# Tuning a minibinder against AP complex subunit sigma

The target is AP complex subunit sigma.

Target sequence: MNLLGKLIRFILIQNRAGKTRLAKWYMQFDDDEKQKLIEEVHAVVTVRDAKHTNFVEVTPAPILSAPQFRNFKIIYRRYAGLYFCICVDVNDNNLAYLEAIHNFVEVLNEYFHNVCELDLVFNFYKVYTVVDEMFLAGEIRETSQTKVLKQLLMLQSLE

Starting binder: MTVVANREEAEEIARRLEAQADDDDALRELAERLRRFLEENEGDDEFRQEFEFDIRGHRYTLIIR

All structures and binding outcomes here are computer predictions rather than measurements.

## Design 1: E9G and Y60Q

The starting binder served as the first baseline. Its E9, in helix 1, formed a salt bridge with target R21 and touched F122, while Y60, in strand 3, lay against target F124, Y125 and Y128.

Replacing them with glycine and glutamine was predicted to be deleterious. No reliable pose emerged. Losing the charge pair, the aromatic packing or both could explain this.

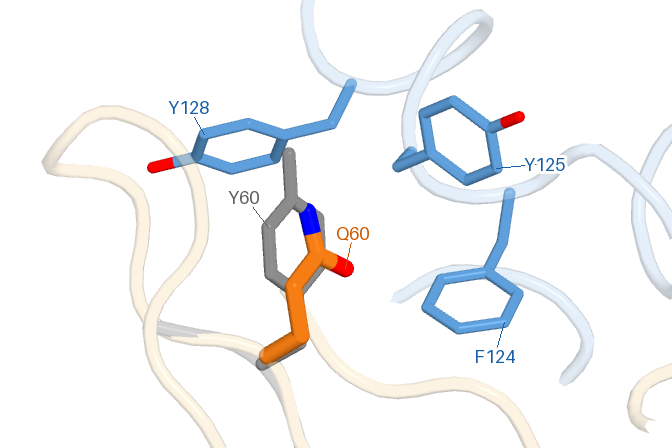
Y60Q near target F124, Y125 and Y128, with the variant laid onto the baseline's pose (old side chain gray, new one orange, target residues blue). Throughout, dashed lines are the polar contacts of just the one model drawn; some don't hold up in repeat predictions, and the text doesn't count them.

## Design 2: V4F and D22G

Binder V4, in strand 1, touched target K19 and T20 and hydrogen-bonded through its backbone to T20 and R21. The binder's loop residue D22 had no lasting contact.

Predicted binding was greatly improved, and this became the baseline. F4 rested against target T20, R21 and I38, its backbone now pairing with that of R21, and binder V3 gained target L22. The ring probably filled space that valine could not reach. G22 stayed off the interface, although an indirect contribution remained possible.

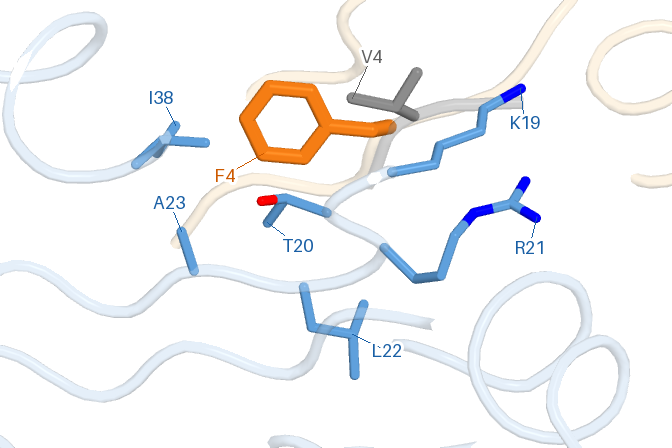
V4F among target K19, T20, R21, L22, A23 and I38.

## Design 3: L17Y and H58W

In the binder, L17 of helix 1 only grazed target Y125, and H58 of strand 3 hydrogen-bonded to target D132.

The modelled interaction got weaker. Y17 reached target F124 and Y125 and bonded to the F122 backbone, but W58 merely leaned on D132. Target Y125 lost its contacts with binder Q20 and Y60 while gaining R56. The larger rings may have displaced better interactions than they supplied.

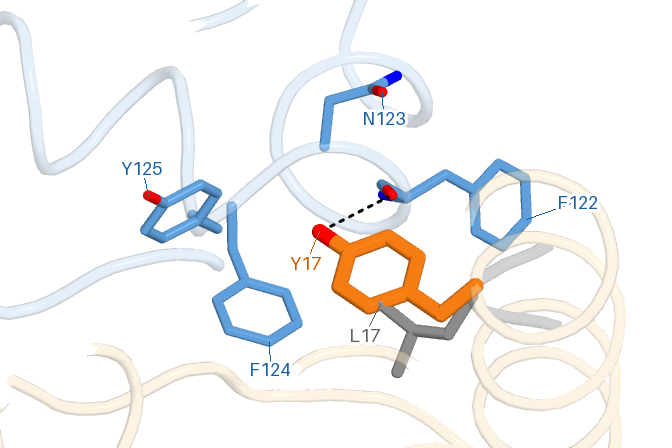
L17Y beside target F122, N123, F124 and Y125.

## Design 4: D23G and L27M

Neither binder D23, in a loop, nor L27, in helix 2, had a consistent target contact.

The predicted effect was positive, and both mutations were carried forward. The new residues made no persistent contact either, though binder E9 now touched target L118. The contacts offered no clear explanation for the gain.

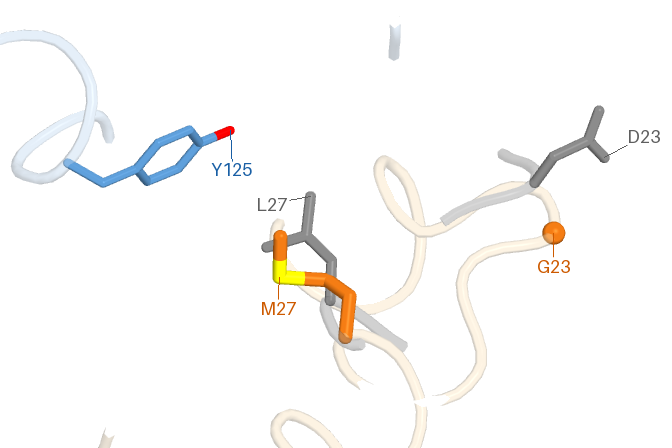
L27M and D23G, shown with target Y125.

## Design 5: A5N and I13V

Binder A5, in strand 1, brushed target R21 and V121. I13, in helix 1, sat against target F122 and F124.

This pair was expected to reduce affinity sharply. N5 hydrogen-bonded to target K19, and V13 touched V121, F122 and F124, but the pose shifted. Binder M1 took over from T2 as the backbone partner of target A23 and gave up its packing against K24 and Y128. That suggested strand 1 had slipped out of register, through either mutation or both.

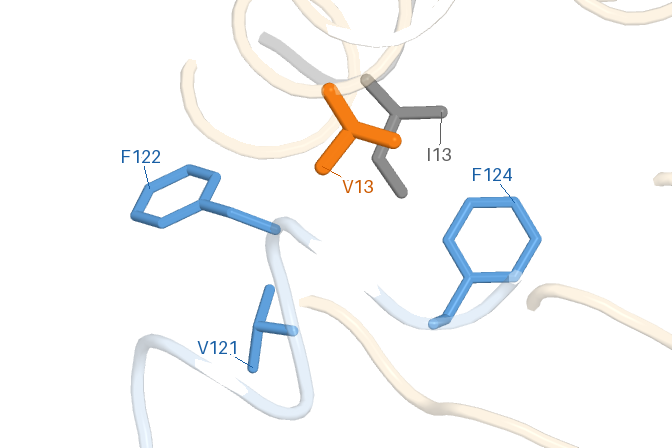
I13V next to target V121, F122 and F124.

## Design 6: F53L and I55K

Both positions lay in the binder's strand 2, where F53 contacted target F124 and I55 contacted F124 and Y125.

The mutations were predicted to be strongly deleterious. Neither L53 nor K55 stayed in touch with the target, and binder I13 lost F124 too. Lysine seemed a poor match for this aromatic surface, since burying a charge is costly, but its effect was not separated from that of the leucine.

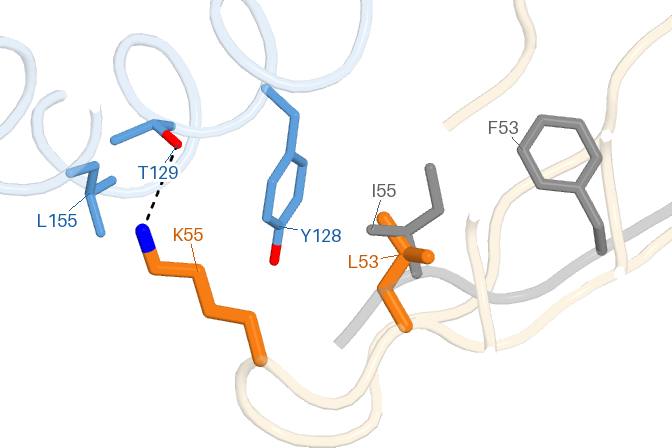
I55K and F53L with target Y128, T129 and L155, the old binder laid onto the new pose.

## Design 7: T2S and V3Q

In strand 1, binder T2 touched target A23 and hydrogen-bonded through its backbone to A23 and Y128. V3 nestled against target L22 and F124.

Predicted binding was greatly reduced, and the binder could not be placed with confidence. Threonine and valine are both beta-branched and favor strands, so replacing them may have loosened this segment. Glutamine also brought a polar group to a hydrophobic spot.

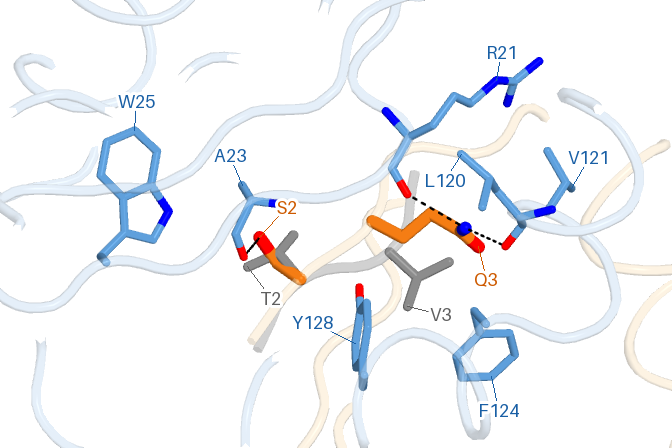
V3Q and T2S with target R21, A23, W25, L120, V121, F124 and Y128.

## Design 8: F4H and E12K

Binder F4 lay against target T20 and R21 and paired with the R21 backbone. E12, in helix 1, touched target F122.

The predicted effect was strongly negative, with no dependable pose. Histidine is smaller and more polar than phenylalanine and may have packed less well, while the charge reversal at position 12 could also have contributed.

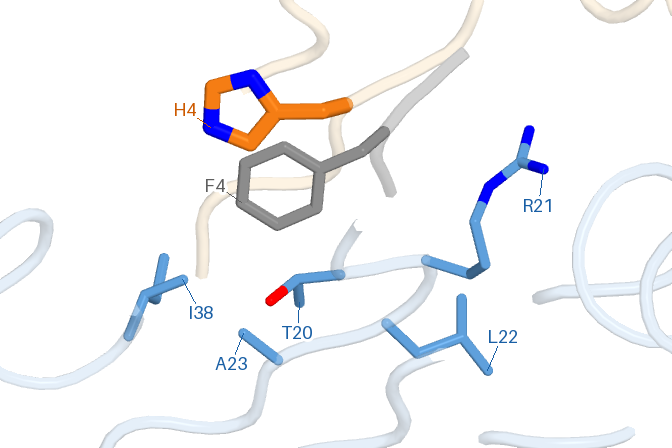
F4H near target T20, R21, L22, A23 and I38, with the variant laid onto the baseline's pose.

## Design 9: R16Y and F53I

Binder R16, in helix 1, rested on target F122, and F53, in strand 2, on target F124.

These mutations were expected to enhance affinity, and the design became the baseline. Y16 covered both F122 and N123, and I53 still reached F124. Binder V3 gained target V121, although I13 lost F124. Tyrosine's flat ring plausibly suited F122 better than arginine had, but I53 might have shared the credit.

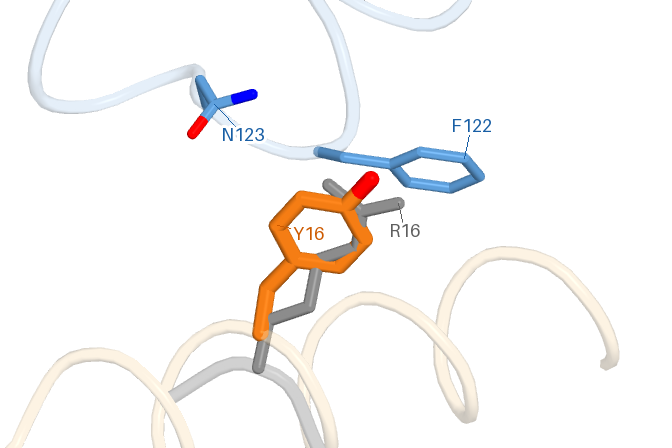
R16Y beside target F122 and N123.

## Design 10: V3I and R48Q

Binder V3, in strand 1, touched target L22, V121 and F124. The binder's loop residue R48 formed a salt bridge with target D31.

The modelled interaction got much weaker. I3 retained only F124, and Q48 had no stable partner. Isoleucine's extra carbon may have been too much for a snug site, though the lost salt bridge was another candidate.

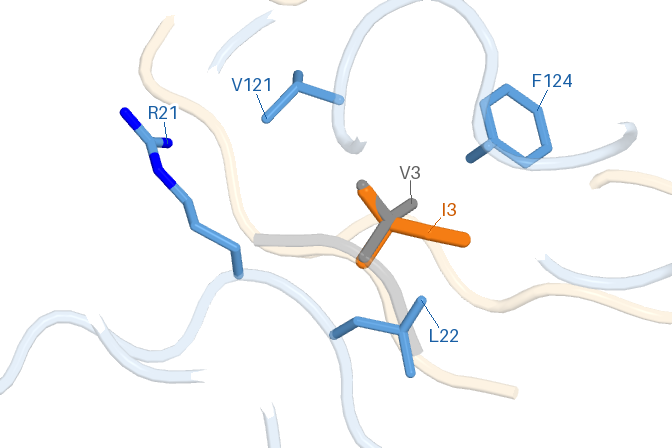
V3I among target R21, L22, V121 and F124.

## Design 11: A26R and L30A

Binder A26 and L30 both sat in helix 2, without regular target contacts.

The pair was predicted to be beneficial and was kept in the baseline. R26 and A30 also stayed off the target, but binder L17 and M27 now packed against target Y125. Binder I13 regained F124, while I53 lost it. A subtle repacking of the binder's helices may have brought them closer to Y125.

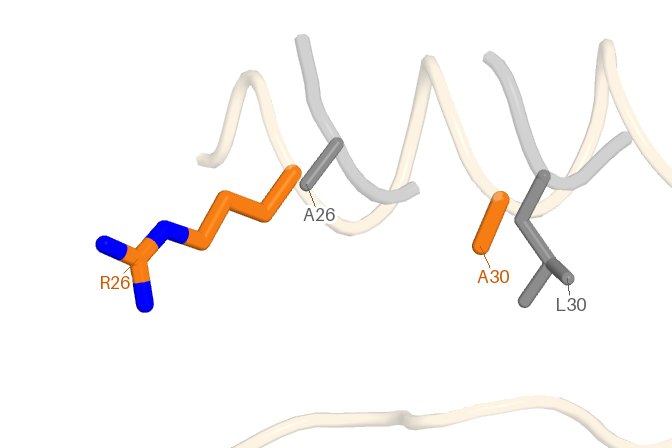
A26R and L30A, with no target residue close enough to be drawn.

## Design 12: Y16R and Y60F

Binder Y16, in helix 1, contacted target F122 and N123. Y60, in strand 3, contacted target F124, Y125 and Y128.

Predicted binding was reduced. F60 kept the same aromatic partners, whereas R16 touched only F122. Hydrogen bonds from binder Q20 to target N123 and from binder T2 to target Y128 disappeared. This agreed with design 9 in suggesting a preference for tyrosine at position 16, although removing the Y60 hydroxyl might also have mattered.

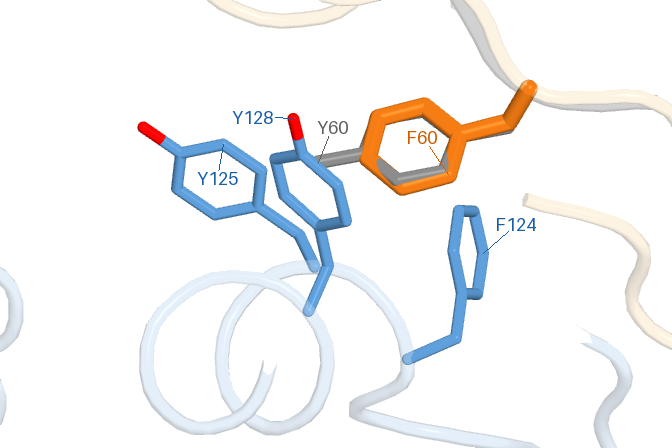
Y60F against target F124, Y125 and Y128.

## Design 13: F4I and E9R

Binder F4, in strand 1, engaged target T20 and R21. E9, in helix 1, formed its salt bridge with R21 and touched target L118 and F122.

A large drop in affinity was expected, and no trustworthy pose was found. Arginine at position 9 probably repelled target R21, and isoleucine may have lacked the reach of the phenylalanine ring.

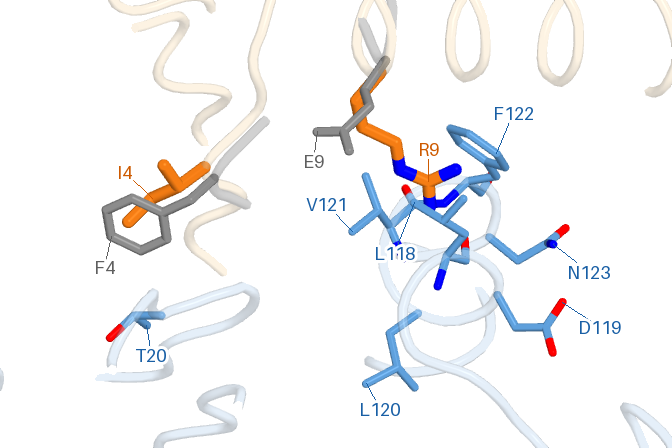
E9R and F4I with target T20, L118, D119, L120, V121, F122 and N123, the variant laid onto the baseline's pose.

## Design 14: F4N and E9L

The same binder residues were mutated: F4, lying along target T20 and R21, and E9, touching target R21, L118 and F122.

Here too the predicted effect was strongly negative and the pose uncertain. Leucine would neither repel R21 nor form a salt bridge with it, so repulsion could not explain every loss involving position 9. The missing acid, the missing ring or both were likelier causes.

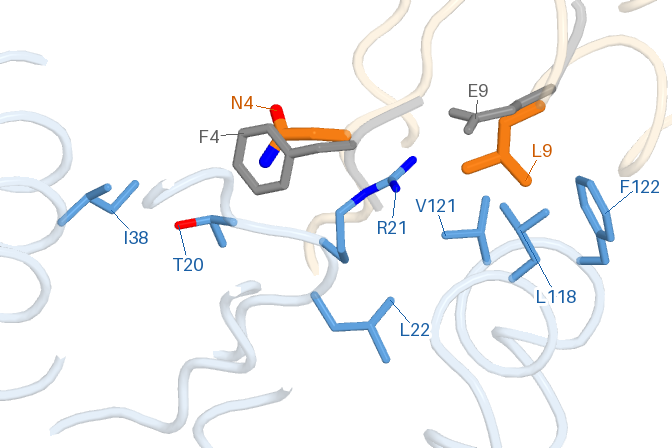
F4N and E9L with target T20, R21, L22, I38, L118, V121 and F122, the variant laid onto the baseline's pose.

## Design 15: E12S and L62F

Binder E12, in helix 1, touched target F122, and L62, in strand 3, touched target F124.

The modelled interaction became far weaker. S12 and F62 kept those partners, and binder F4 gained target I38. However, binder E9 lost F122, I13 lost F124, and Q20 lost its hydrogen bond to N123. The bulkier F62 or the shorter S12 may have changed how helix 1 was seated.

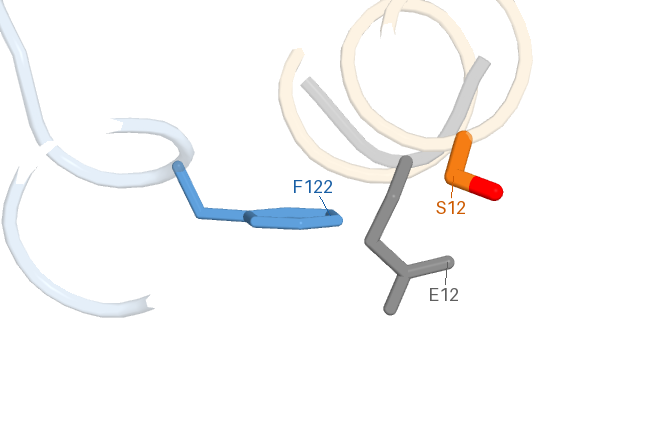
E12S beside target F122.

## Design 16: M27S and R48M

Binder M27, in helix 2, lay against target Y125. In this baseline, the binder's loop residue R48 no longer had a consistent partner.

The mutations were predicted to be highly deleterious. Neither S27 nor M48 held a target contact, and binder R56 lost target L158. Serine was probably too short and polar to replace methionine at Y125, though an effect of R48M could not be excluded.

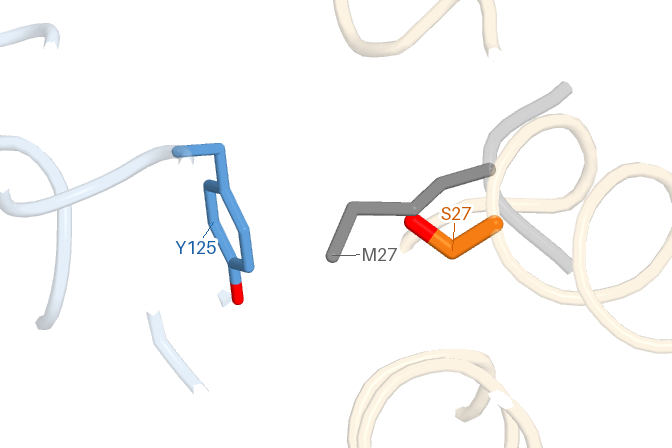
M27S near target Y125.

## The best design

Design 11 was the best overall, with a confidently modelled interface and much better predicted binding than the start. It carried V4F, R16Y, D22G, D23G, A26R, L27M, L30A and F53I.

Final binder: MTVFANREEAEEIARYLEAQAGGDDRMREAAERLRRFLEENEGDDEFRQEFEIDIRGHRYTLIIR

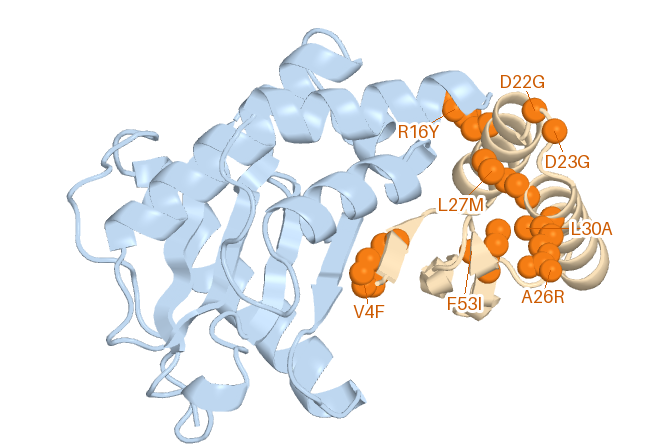
The final complex, with the target pale blue, the binder pale orange and side chains that differ from the start as orange spheres.

## What this target wants

Mutations always came in pairs, so preferences at single positions are inferences.

The predictions favor a binder strand whose backbone pairs with target R21 and A23. It works best with threonine at binder position 2, a compact valine at 3 facing target L22 and F124, and phenylalanine at 4 over target T20 and R21. Nearby, they favor glutamate at binder position 9 to pair with R21.

They also favor hydrophobic cover for the target's aromatic patch of F122, F124, Y125 and Y128. Binder I13 and Y16 cover F122, with E12 alongside. L17, M27, I55, Y60 and L62 cover the rest, and Q20 hydrogen-bonds to target N123 and Y125.

The predictions argue against polar residues at binder positions 3, 4, 27, 55 and 60, and against losing the acid at 9. Extra bulk at 3, 17, 58 or 62 also accompanied weaker predicted binding, even where the new residue added contacts.